Client: The target is a DUF1488 domain-containing protein from Methylobacterium.

Its sequence: MPKHLCIDPHDPYAQHEVLVEFERDGSGLRLVAVIDGYDDDILGDLVEAQREDLRREIADADCPLADPIPMPPNHGTTSSLAPR

The starting minibinder: RNLSRERRLAYIEMYARMIELIDRIREALFNYVQREIAGMGEEEKEEFQASYAGIYYSLRLMKRHLERLISEAAQ

Here is the predicted structure of the unmutated complex.
């Protein structure tokens, strides 16, 4: 059963996480269980907007991270003359 | 790995500094909200807290993304 740690949708400060159990079914995700820090399954207590947030978090985690972002270009370096 | 050790360490340091800044923002916002809800009734308190929940959520997502980048760079 695939599992992912998501932000607890009932935590207004986004401090705690929930363990989401899900299945991928063709083009979408089906949530199977949402286990909070008290080991309770709260899936039935979530509204659709909260369920969609969990699906989005899982989908974002499946997206491959780009290679580490290159160091930003040295801004201002080419505009300064080499000191003598 | 494909990147040099020095390059990977530089990325990790940058990401860790960004996480520290995010944590500072979260702490400041938490303190602001706690100060503002002092003296509010229960219903008003919940409504006020909820108005900032999206900001907390976004900050937590950014932190998690940075943590994932650190983990990838450390491999």
């Amino acid at each position: 059963m695939p599992k992912h740690l998501c932000i607890d949708p009932h935590d207004p400060y986004a401090q705690h996480e929930v363990l989401v159990e899900f299945e991928r079914d063709g083009s979408g995700l089906r949530l199977v269980a949402v286990i909070d820090g008290y080991d309770d399954d709260i899936l039935g207590d979530l509204v659709e907007a909260q369920r969609e947030d969990l699906r989005r978090e899982i989908a974002d985690a499946d997206c491959p991270l780009a290679d580490p972002i290159p160091m930003p270009p040295n801004h201002g370096t080419t505009s300064s003359l080499a000191p003598r | 790995r494909n990147l040099s050790r020095e390059r990977r360490l530089a990325y990790i340091e940058m990401y860790a500094r960004m996480i520290e800044l995010i944590d500072r923002i979260r702490e400041a916002l938490f303190n602001y909200v706690q100060r503002e809800i002092a003296g509010m009734g229960e219903e008003e308190k919940e409504e006020f807290q909820a108005s900032y929940a999206g900001i907390y959520y976004s900050l937590r997502l950014m932190k998690r993304h940075l943590e994932r980048l650190i983990s990838e760079a450390a491999q």

Where do they meet?

Consultant: The site spans the target's strand residues Leu5, Ile7 and Glu17, a loop carrying Pro12, Tyr13 and Ala14, and a helix bearing Glu57, followed by another loop. The binder faces it mostly with the second of its two helices. All structures and binding changes here are computed, and none has been checked by experiment. Each trial is compared with the best design so far, the parent sequence.

Client: The first trial is Arg60→Phe in helix 2. The arginine lies against target Ile7 and Ala14, hydrogen-bonds to the Ala14 backbone and forms a salt bridge with Glu17. What happens?

Consultant: The swap is predicted to weaken binding greatly. No reliable bound arrangement emerges, so the new contacts are unknown. A rigid ring may fit poorly here while replacing none of the polar bonds.

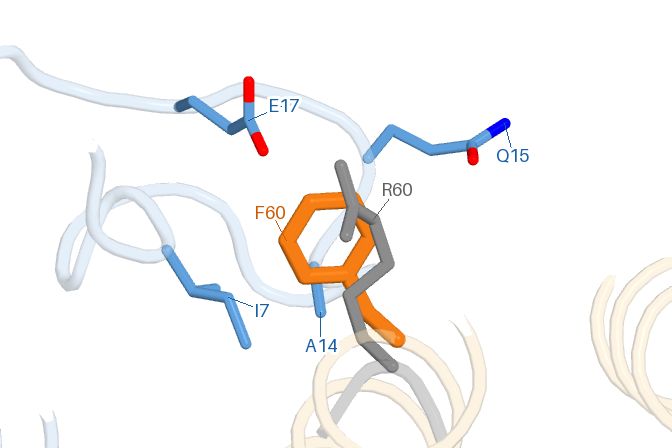
Arg60→Phe, with the old side chain gray, the new one orange, and target Ile7, Ala14, Gln15 and Glu17 blue. Throughout, dashed lines are the polar contacts of just the one model drawn; some don't hold up in repeat predictions, and the text doesn't count them.

Client: What about Arg1→Ser with Gln49→Ile? The terminal arginine has no lasting contact, while Gln49 in helix 2 touches and hydrogen-bonds to target Tyr13.

Consultant: This pair is predicted to strengthen binding and gives the new parent sequence. Ser1 stays free, and Ile49 rests against target Pro12 and Tyr13. The binder shifts, its Leu3 leaving target Pro68 and its Tyr11 losing backbone bonds to target Ile69 and Met71. Hydrophobic contact with the loop's rings is a plausible cause, though neither swap is tested alone.

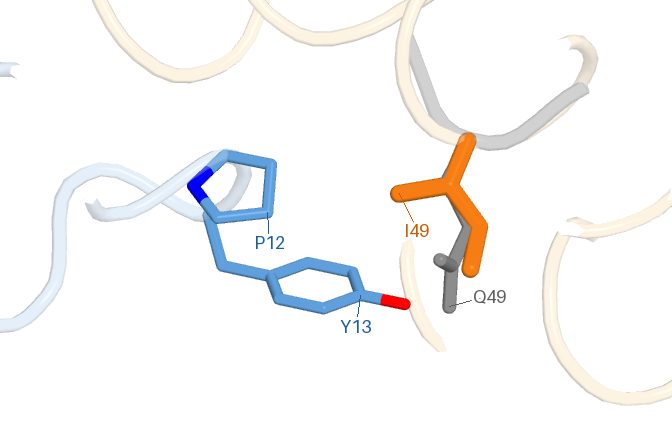
Gln49→Ile beside target Pro12 and Tyr13.

Client: And Tyr57→Lys with His65→Tyr, both in helix 2? Tyr57 touches target Ile7 and Glu57, hydrogen-bonding to the latter, and His65 grazes target Leu65.

Consultant: Predicted binding is about the same, so neither is kept. Lys57 forms a salt bridge with target Asp53, Tyr65 meets target Leu65, and binder Tyr11 gains contact with target Met71. These gains may just offset what Tyr57 supplies.

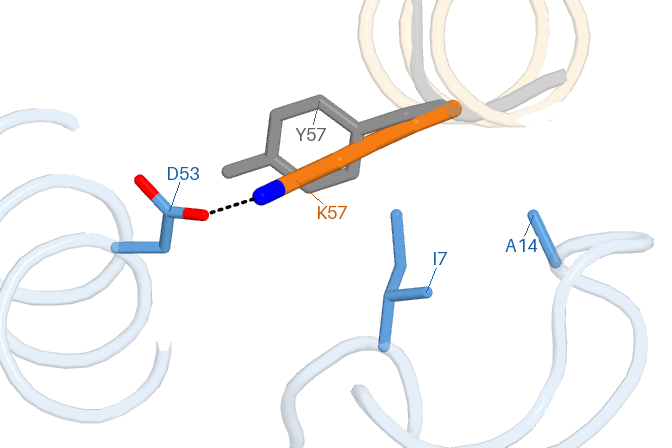
Tyr57→Lys near target Ile7, Ala14 and Asp53.

Client: Suppose that same tyrosine, against target Ile7 and Glu57, changes alone, as Tyr57→Arg?

Consultant: Binding is expected to stay level, and the tyrosine remains. In a shifted pose, Arg57 forms salt bridges with target Asp53 and Glu57, and binder Tyr11 meets target Met71. Charge pairing seems an even trade for the ring's contacts.

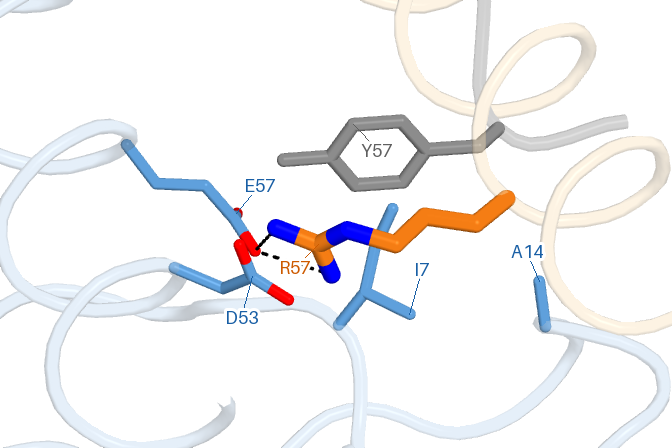
Tyr57→Arg with target Ile7, Ala14, Asp53 and Glu57.

Client: Next come Phe30→Met and Arg60→Ile. Phe30 in helix 1 leans on target Tyr13. Arg60 now touches target Ile7, pairs with Glu17 and bonds to the backbone of Ala14 and Gln15.

Consultant: Together they are predicted to weaken binding severely, leaving no trustworthy pose. Losing both an aromatic contact and the arginine's polar bonds may be responsible, but their shares cannot be separated.

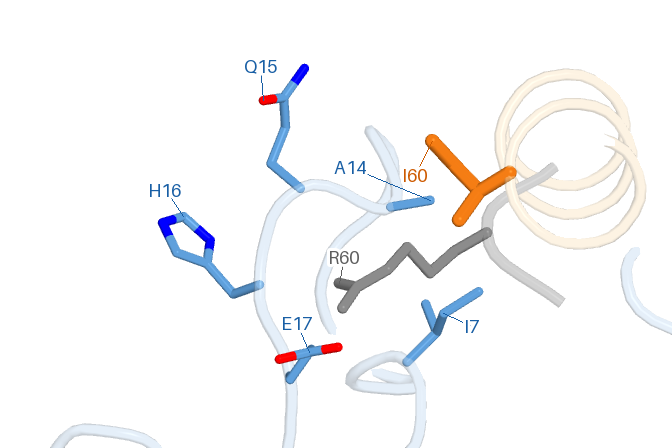
Arg60→Ile among target Ile7, Ala14, Gln15, His16 and Glu17.

Client: What does His65→Ala do, given that the histidine only brushes target Leu65?

Consultant: It leaves predicted binding essentially unchanged and is not adopted. Ala65 makes no persistent contact, which suggests the histidine contributes little.

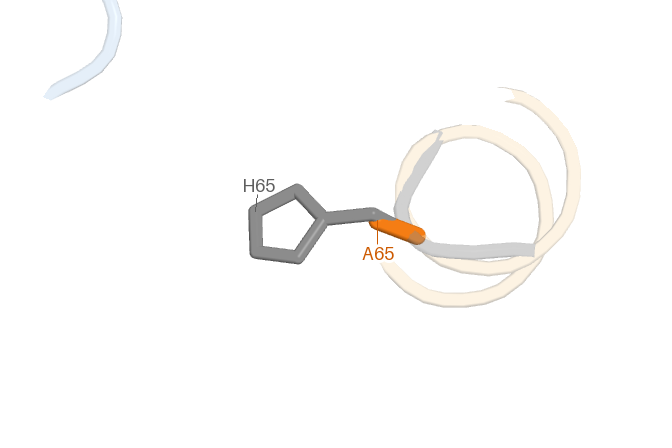
His65→Ala, with no target residue near enough to draw.

Client: How about Arg64→Lys? This helix 2 arginine has a salt bridge with target Glu57.

Consultant: That swap is predicted to strengthen binding, and it joins the parent sequence. As the binder repositions, Lys64 pairs with both target Glu17 and Glu57, lies against Ile7 and hydrogen-bonds to the Leu5 backbone. Its smaller charged tip probably fits better between the two acids.

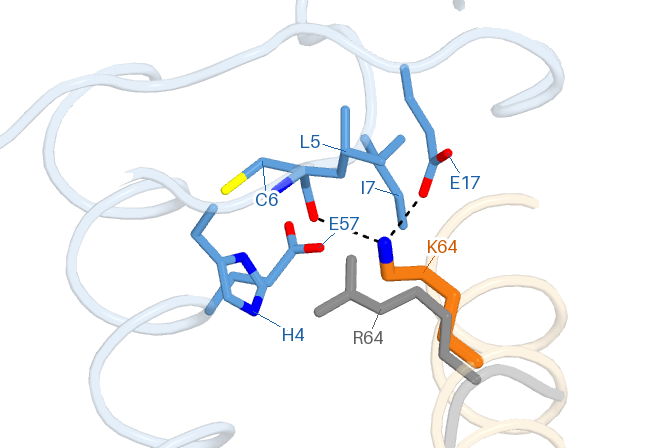
Arg64→Lys with target Leu5, Ile7, Glu17 and Glu57.

Client: Another trial combines Phe30→Ser and Ala53→Gly. Phe30 contacts target Tyr13, and Ala53 in helix 2 sits against target Pro12.

Consultant: The combination is predicted to weaken binding sharply. The pose moves, Ser30 has no stable partner, Gly53 hardly reaches Pro12, and binder Gln34 loses its hydrogen bond to Tyr13. Both swaps remove nonpolar surface, and glycine can loosen a helix, so either could matter.

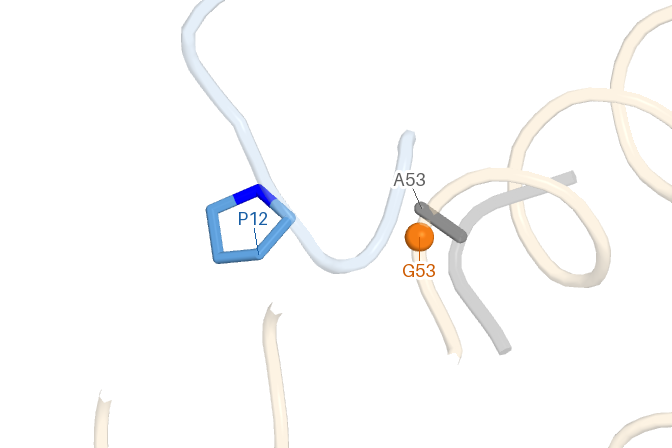
Ala53→Gly next to target Pro12.

Client: And Tyr57→Trp? In this parent sequence the tyrosine touches just target Ile7.

Consultant: It is predicted to weaken binding by a wide margin. Trp57 still touches Ile7, so the contacts don't explain it. Since flexible lysine and arginine are tolerated in an earlier parent sequence, the broad, rigid ring may be hard to accommodate.

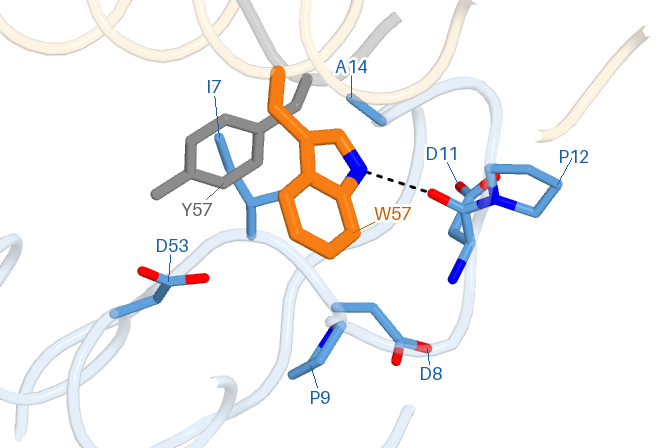
Tyr57→Trp amid target Ile7, Pro9, Pro12, Ala14 and Asp53.

Client: What of Gln34→Lys in helix 1, where the glutamine hydrogen-bonds to target Tyr13?

Consultant: This is predicted to weaken binding. The binder shifts, and Lys34 finds no lasting partner. A neutral amide, able to donate or accept a hydrogen bond, likely suits the tyrosine better.

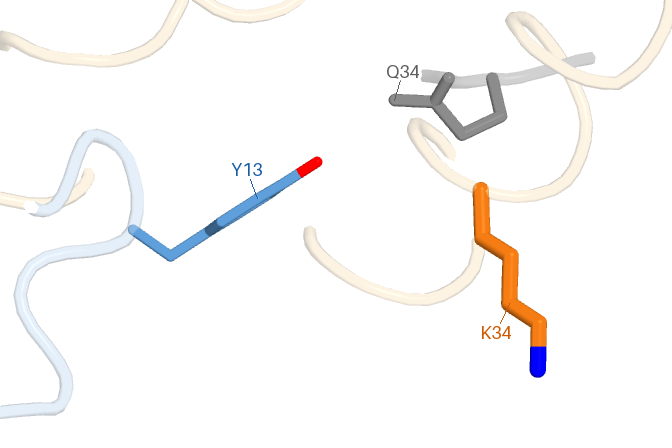
Gln34→Lys beside target Tyr13.

Client: Binder Tyr56 in helix 2 also contacts target Tyr13. How does Tyr56→Phe fare?

Consultant: It is predicted to strengthen binding and is carried forward. Phe56 lies against both target Pro12 and Tyr13. Without the hydroxyl, which is costly to bury unpaired, the ring presumably settles more easily onto this patch.

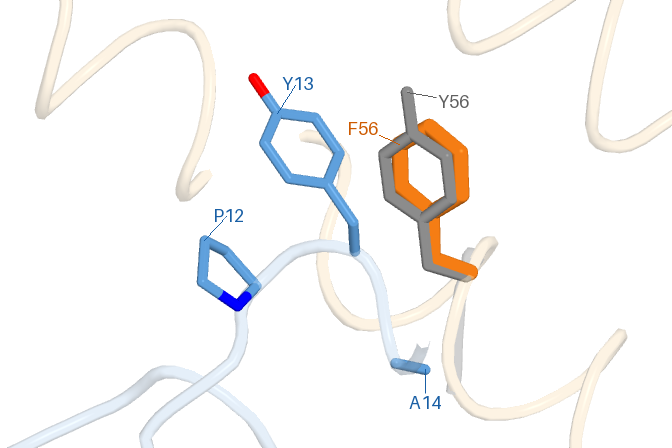
Tyr56→Phe with target Pro12, Tyr13 and Ala14.

Client: Now take Tyr57→Arg with Arg60→Val. Both old residues touch target Ile7, and Arg60 also holds target Glu17 and the backbone of Ala14 and Gln15.

Consultant: Computed binding hardly changes, and the parent sequence stands. Val60 keeps contact with target Ile7 and Ala14, while Arg57 bonds to the target's Asp53 backbone and pairs with Glu57. The pose shifts, taking binder Lys64 off Ile7. So Arg60 is replaceable in this setting, perhaps because valine fits and the new arginine compensates.

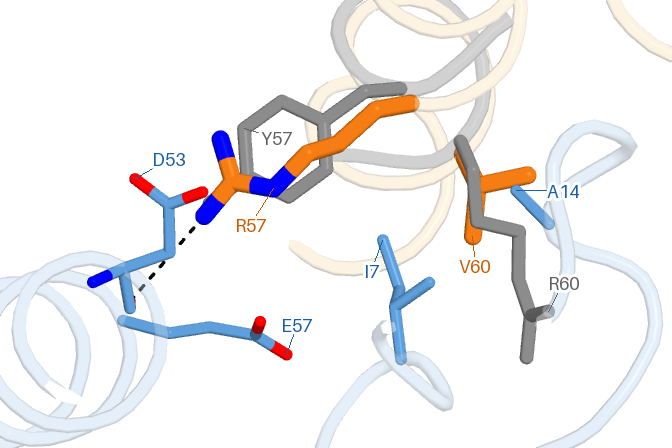
Tyr57→Arg and Arg60→Val near target Ile7, Ala14, Asp53 and Glu57.

Client: What about Gly54→Tyr plus Glu72→Tyr in helix 2? The glycine has no regular partner, and the glutamate skims target Leu65.

Consultant: No real change in binding is predicted, so both are dropped. Although the pose moves, neither tyrosine engages the target consistently, and the added bulk apparently goes unused.

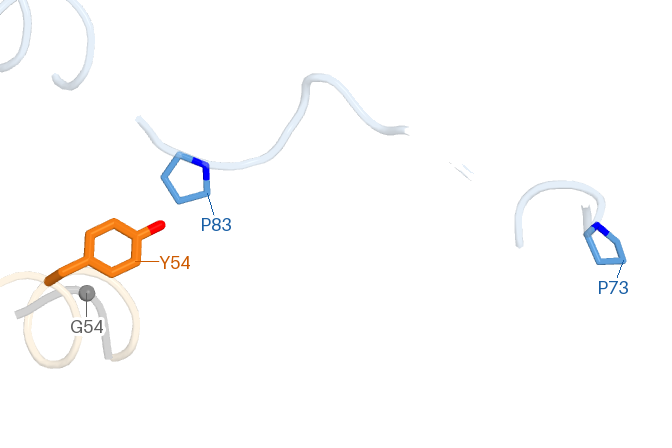
Gly54→Tyr with target Pro73 and Pro83.

Client: And Arg60→Tyr with Leu61→Trp? Arg60 engages target Ile7, Ala14, Gln15 and Glu17, and its neighbor Leu61 rests on target Ile7 and Glu57.

Consultant: This trial is predicted to weaken binding substantially. Tyr60 touches Ile7 and hydrogen-bonds to Glu17, but lacks the salt bridge and backbone bonds. Trp61 keeps the leucine's partners. In the altered pose, binder Tyr57 reaches target Ala14, while binder Lys64 loses target Leu5 and Ile7. Two large rings may crowd the strand, though neither can be singled out.

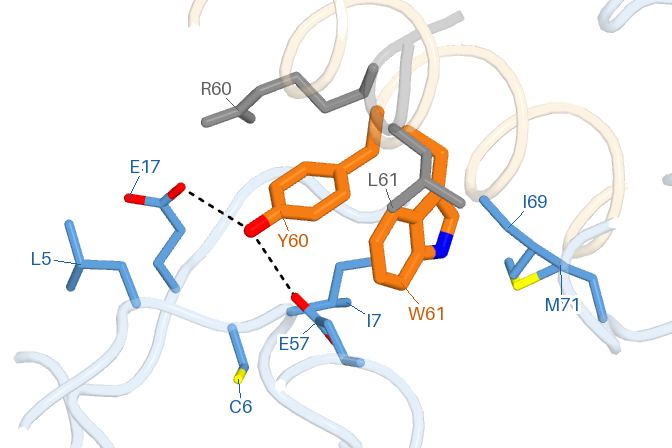
Arg60→Tyr and Leu61→Trp by target Leu5, Ile7, Glu17 and Glu57.

Client: What if Leu61→Trp comes with Ile55→Tyr instead? Leu61 contacts target Ile7 and Glu57, whereas Ile55, on the same helix, has no consistent contact.

Consultant: Modelled binding stays about even, and neither is retained. Tyr55 remains unengaged. With the binder displaced, Trp61 meets target Asp60, Pro70, Pro72 and Pro73, and binder His65 also reaches Pro70. Tryptophan can apparently find another berth, which hints that the previous loss involves Tyr60 or the combination.

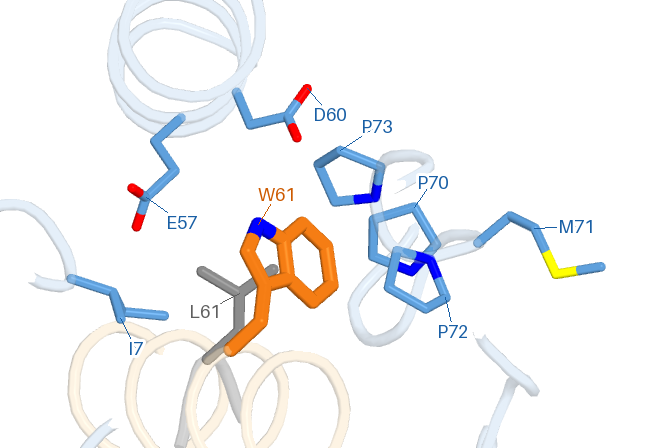
Leu61→Trp among target Ile7, Glu57, Asp60, Pro70, Pro72 and Pro73.

Client: Arg7→Glu reverses a charge in helix 1, at a position without sustained target contact. Does it matter?

Consultant: Predicted binding is much the same, so Arg7 stays. Glu7 is equally unengaged, probably too distant for its charge to count.

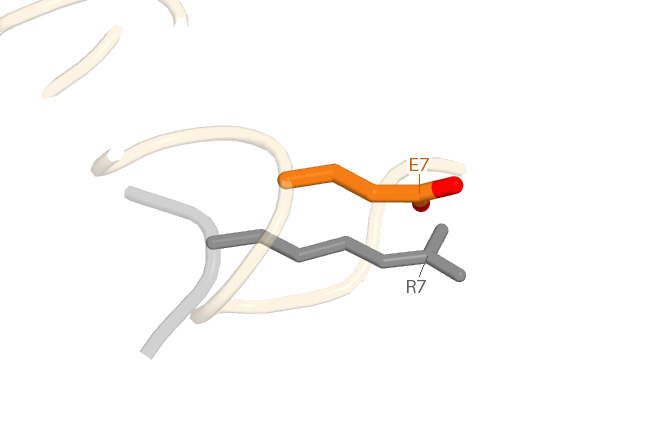
Arg7→Glu, with no target residue within drawing range.

Client: And Ala73→Leu, near the end of helix 2, where the alanine has no firm contact?

Consultant: The swap is predicted to be neutral for binding and is left out. Leu73 gains no steady partner, so its extra hydrophobic surface seems to add nothing.

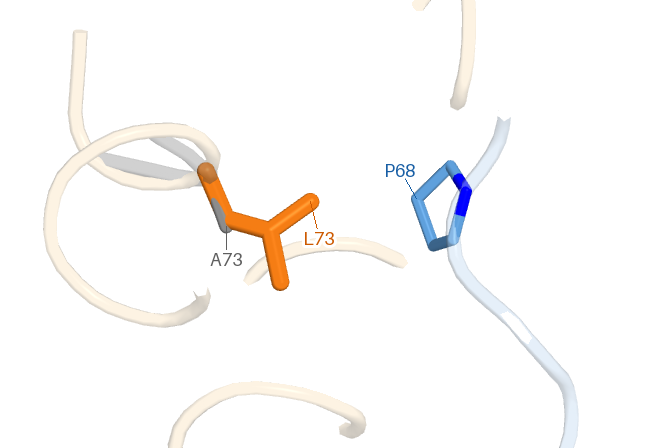
Ala73→Leu with target Pro68.

Client: How about Tyr52→Gln? That helix 2 tyrosine also lacks a stable target contact.

Consultant: Expected binding holds steady, and the parent sequence is unchanged. Gln52 stays out of the interface. Binder Val33 picks up a contact with target Tyr13, evidently without much effect.

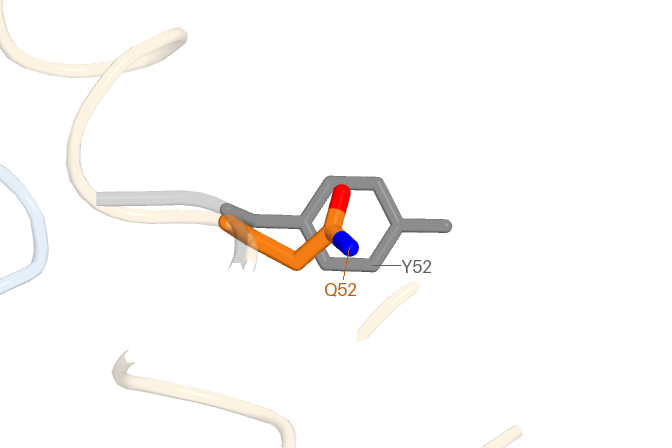
Tyr52→Gln, with no target residue close enough to show.

Client: Which design comes out best overall?

Consultant: The one carrying Arg1→Ser, Gln49→Ile, Arg64→Lys and Tyr56→Phe. It is predicted to bind far more strongly than the start, and its interface is modelled with confidence.

Its sequence: SNLSRERRLAYIEMYARMIELIDRIREALFNYVQREIAGMGEEEKEEFIASYAGIFYSLRLMKKHLERLISEAAQ

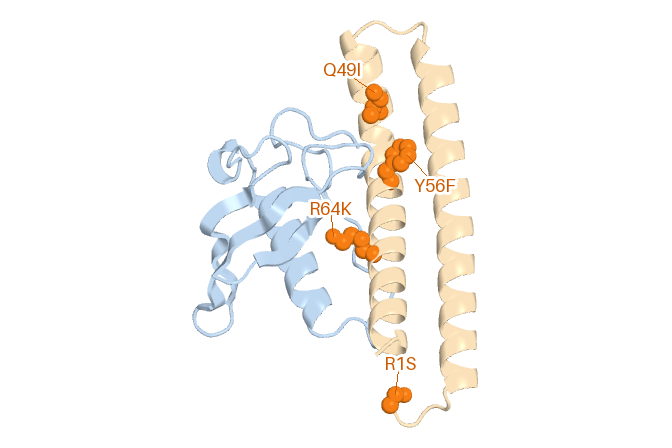
The whole final complex, with the target pale blue, the binder pale orange and side chains that differ from the start as orange spheres.

Client: So what does this target want from a binder?

Consultant: The predictions favor nonpolar cover for target Pro12 and Tyr13, supplied by binder Phe30, Ile49, Ala53 and Phe56, with the amide of Gln34 hydrogen-bonding to that tyrosine.

Around target Ile7, they favor close packing combined with positive charge. Binder Tyr57, Arg60, Leu61 and Lys64 all touch it, and Arg60 and Lys64 also pair with target Glu17 and bond to the target's backbone. Lysine is preferred to arginine at binder position 64. Farther along, binder Arg68 holds target Ala61 and binder Leu69 meets target Leu65, though neither is varied.

The predictions argue against tryptophan at binder position 57, lysine at 34, and shrinking 30 and 53 together. Arginine is the safest choice at 60: both variants with an aromatic ring there fare badly, as does isoleucine alongside Met30, and only valine accompanied by Arg57 breaks even. Swaps confined to positions with little target contact bring no predicted gain.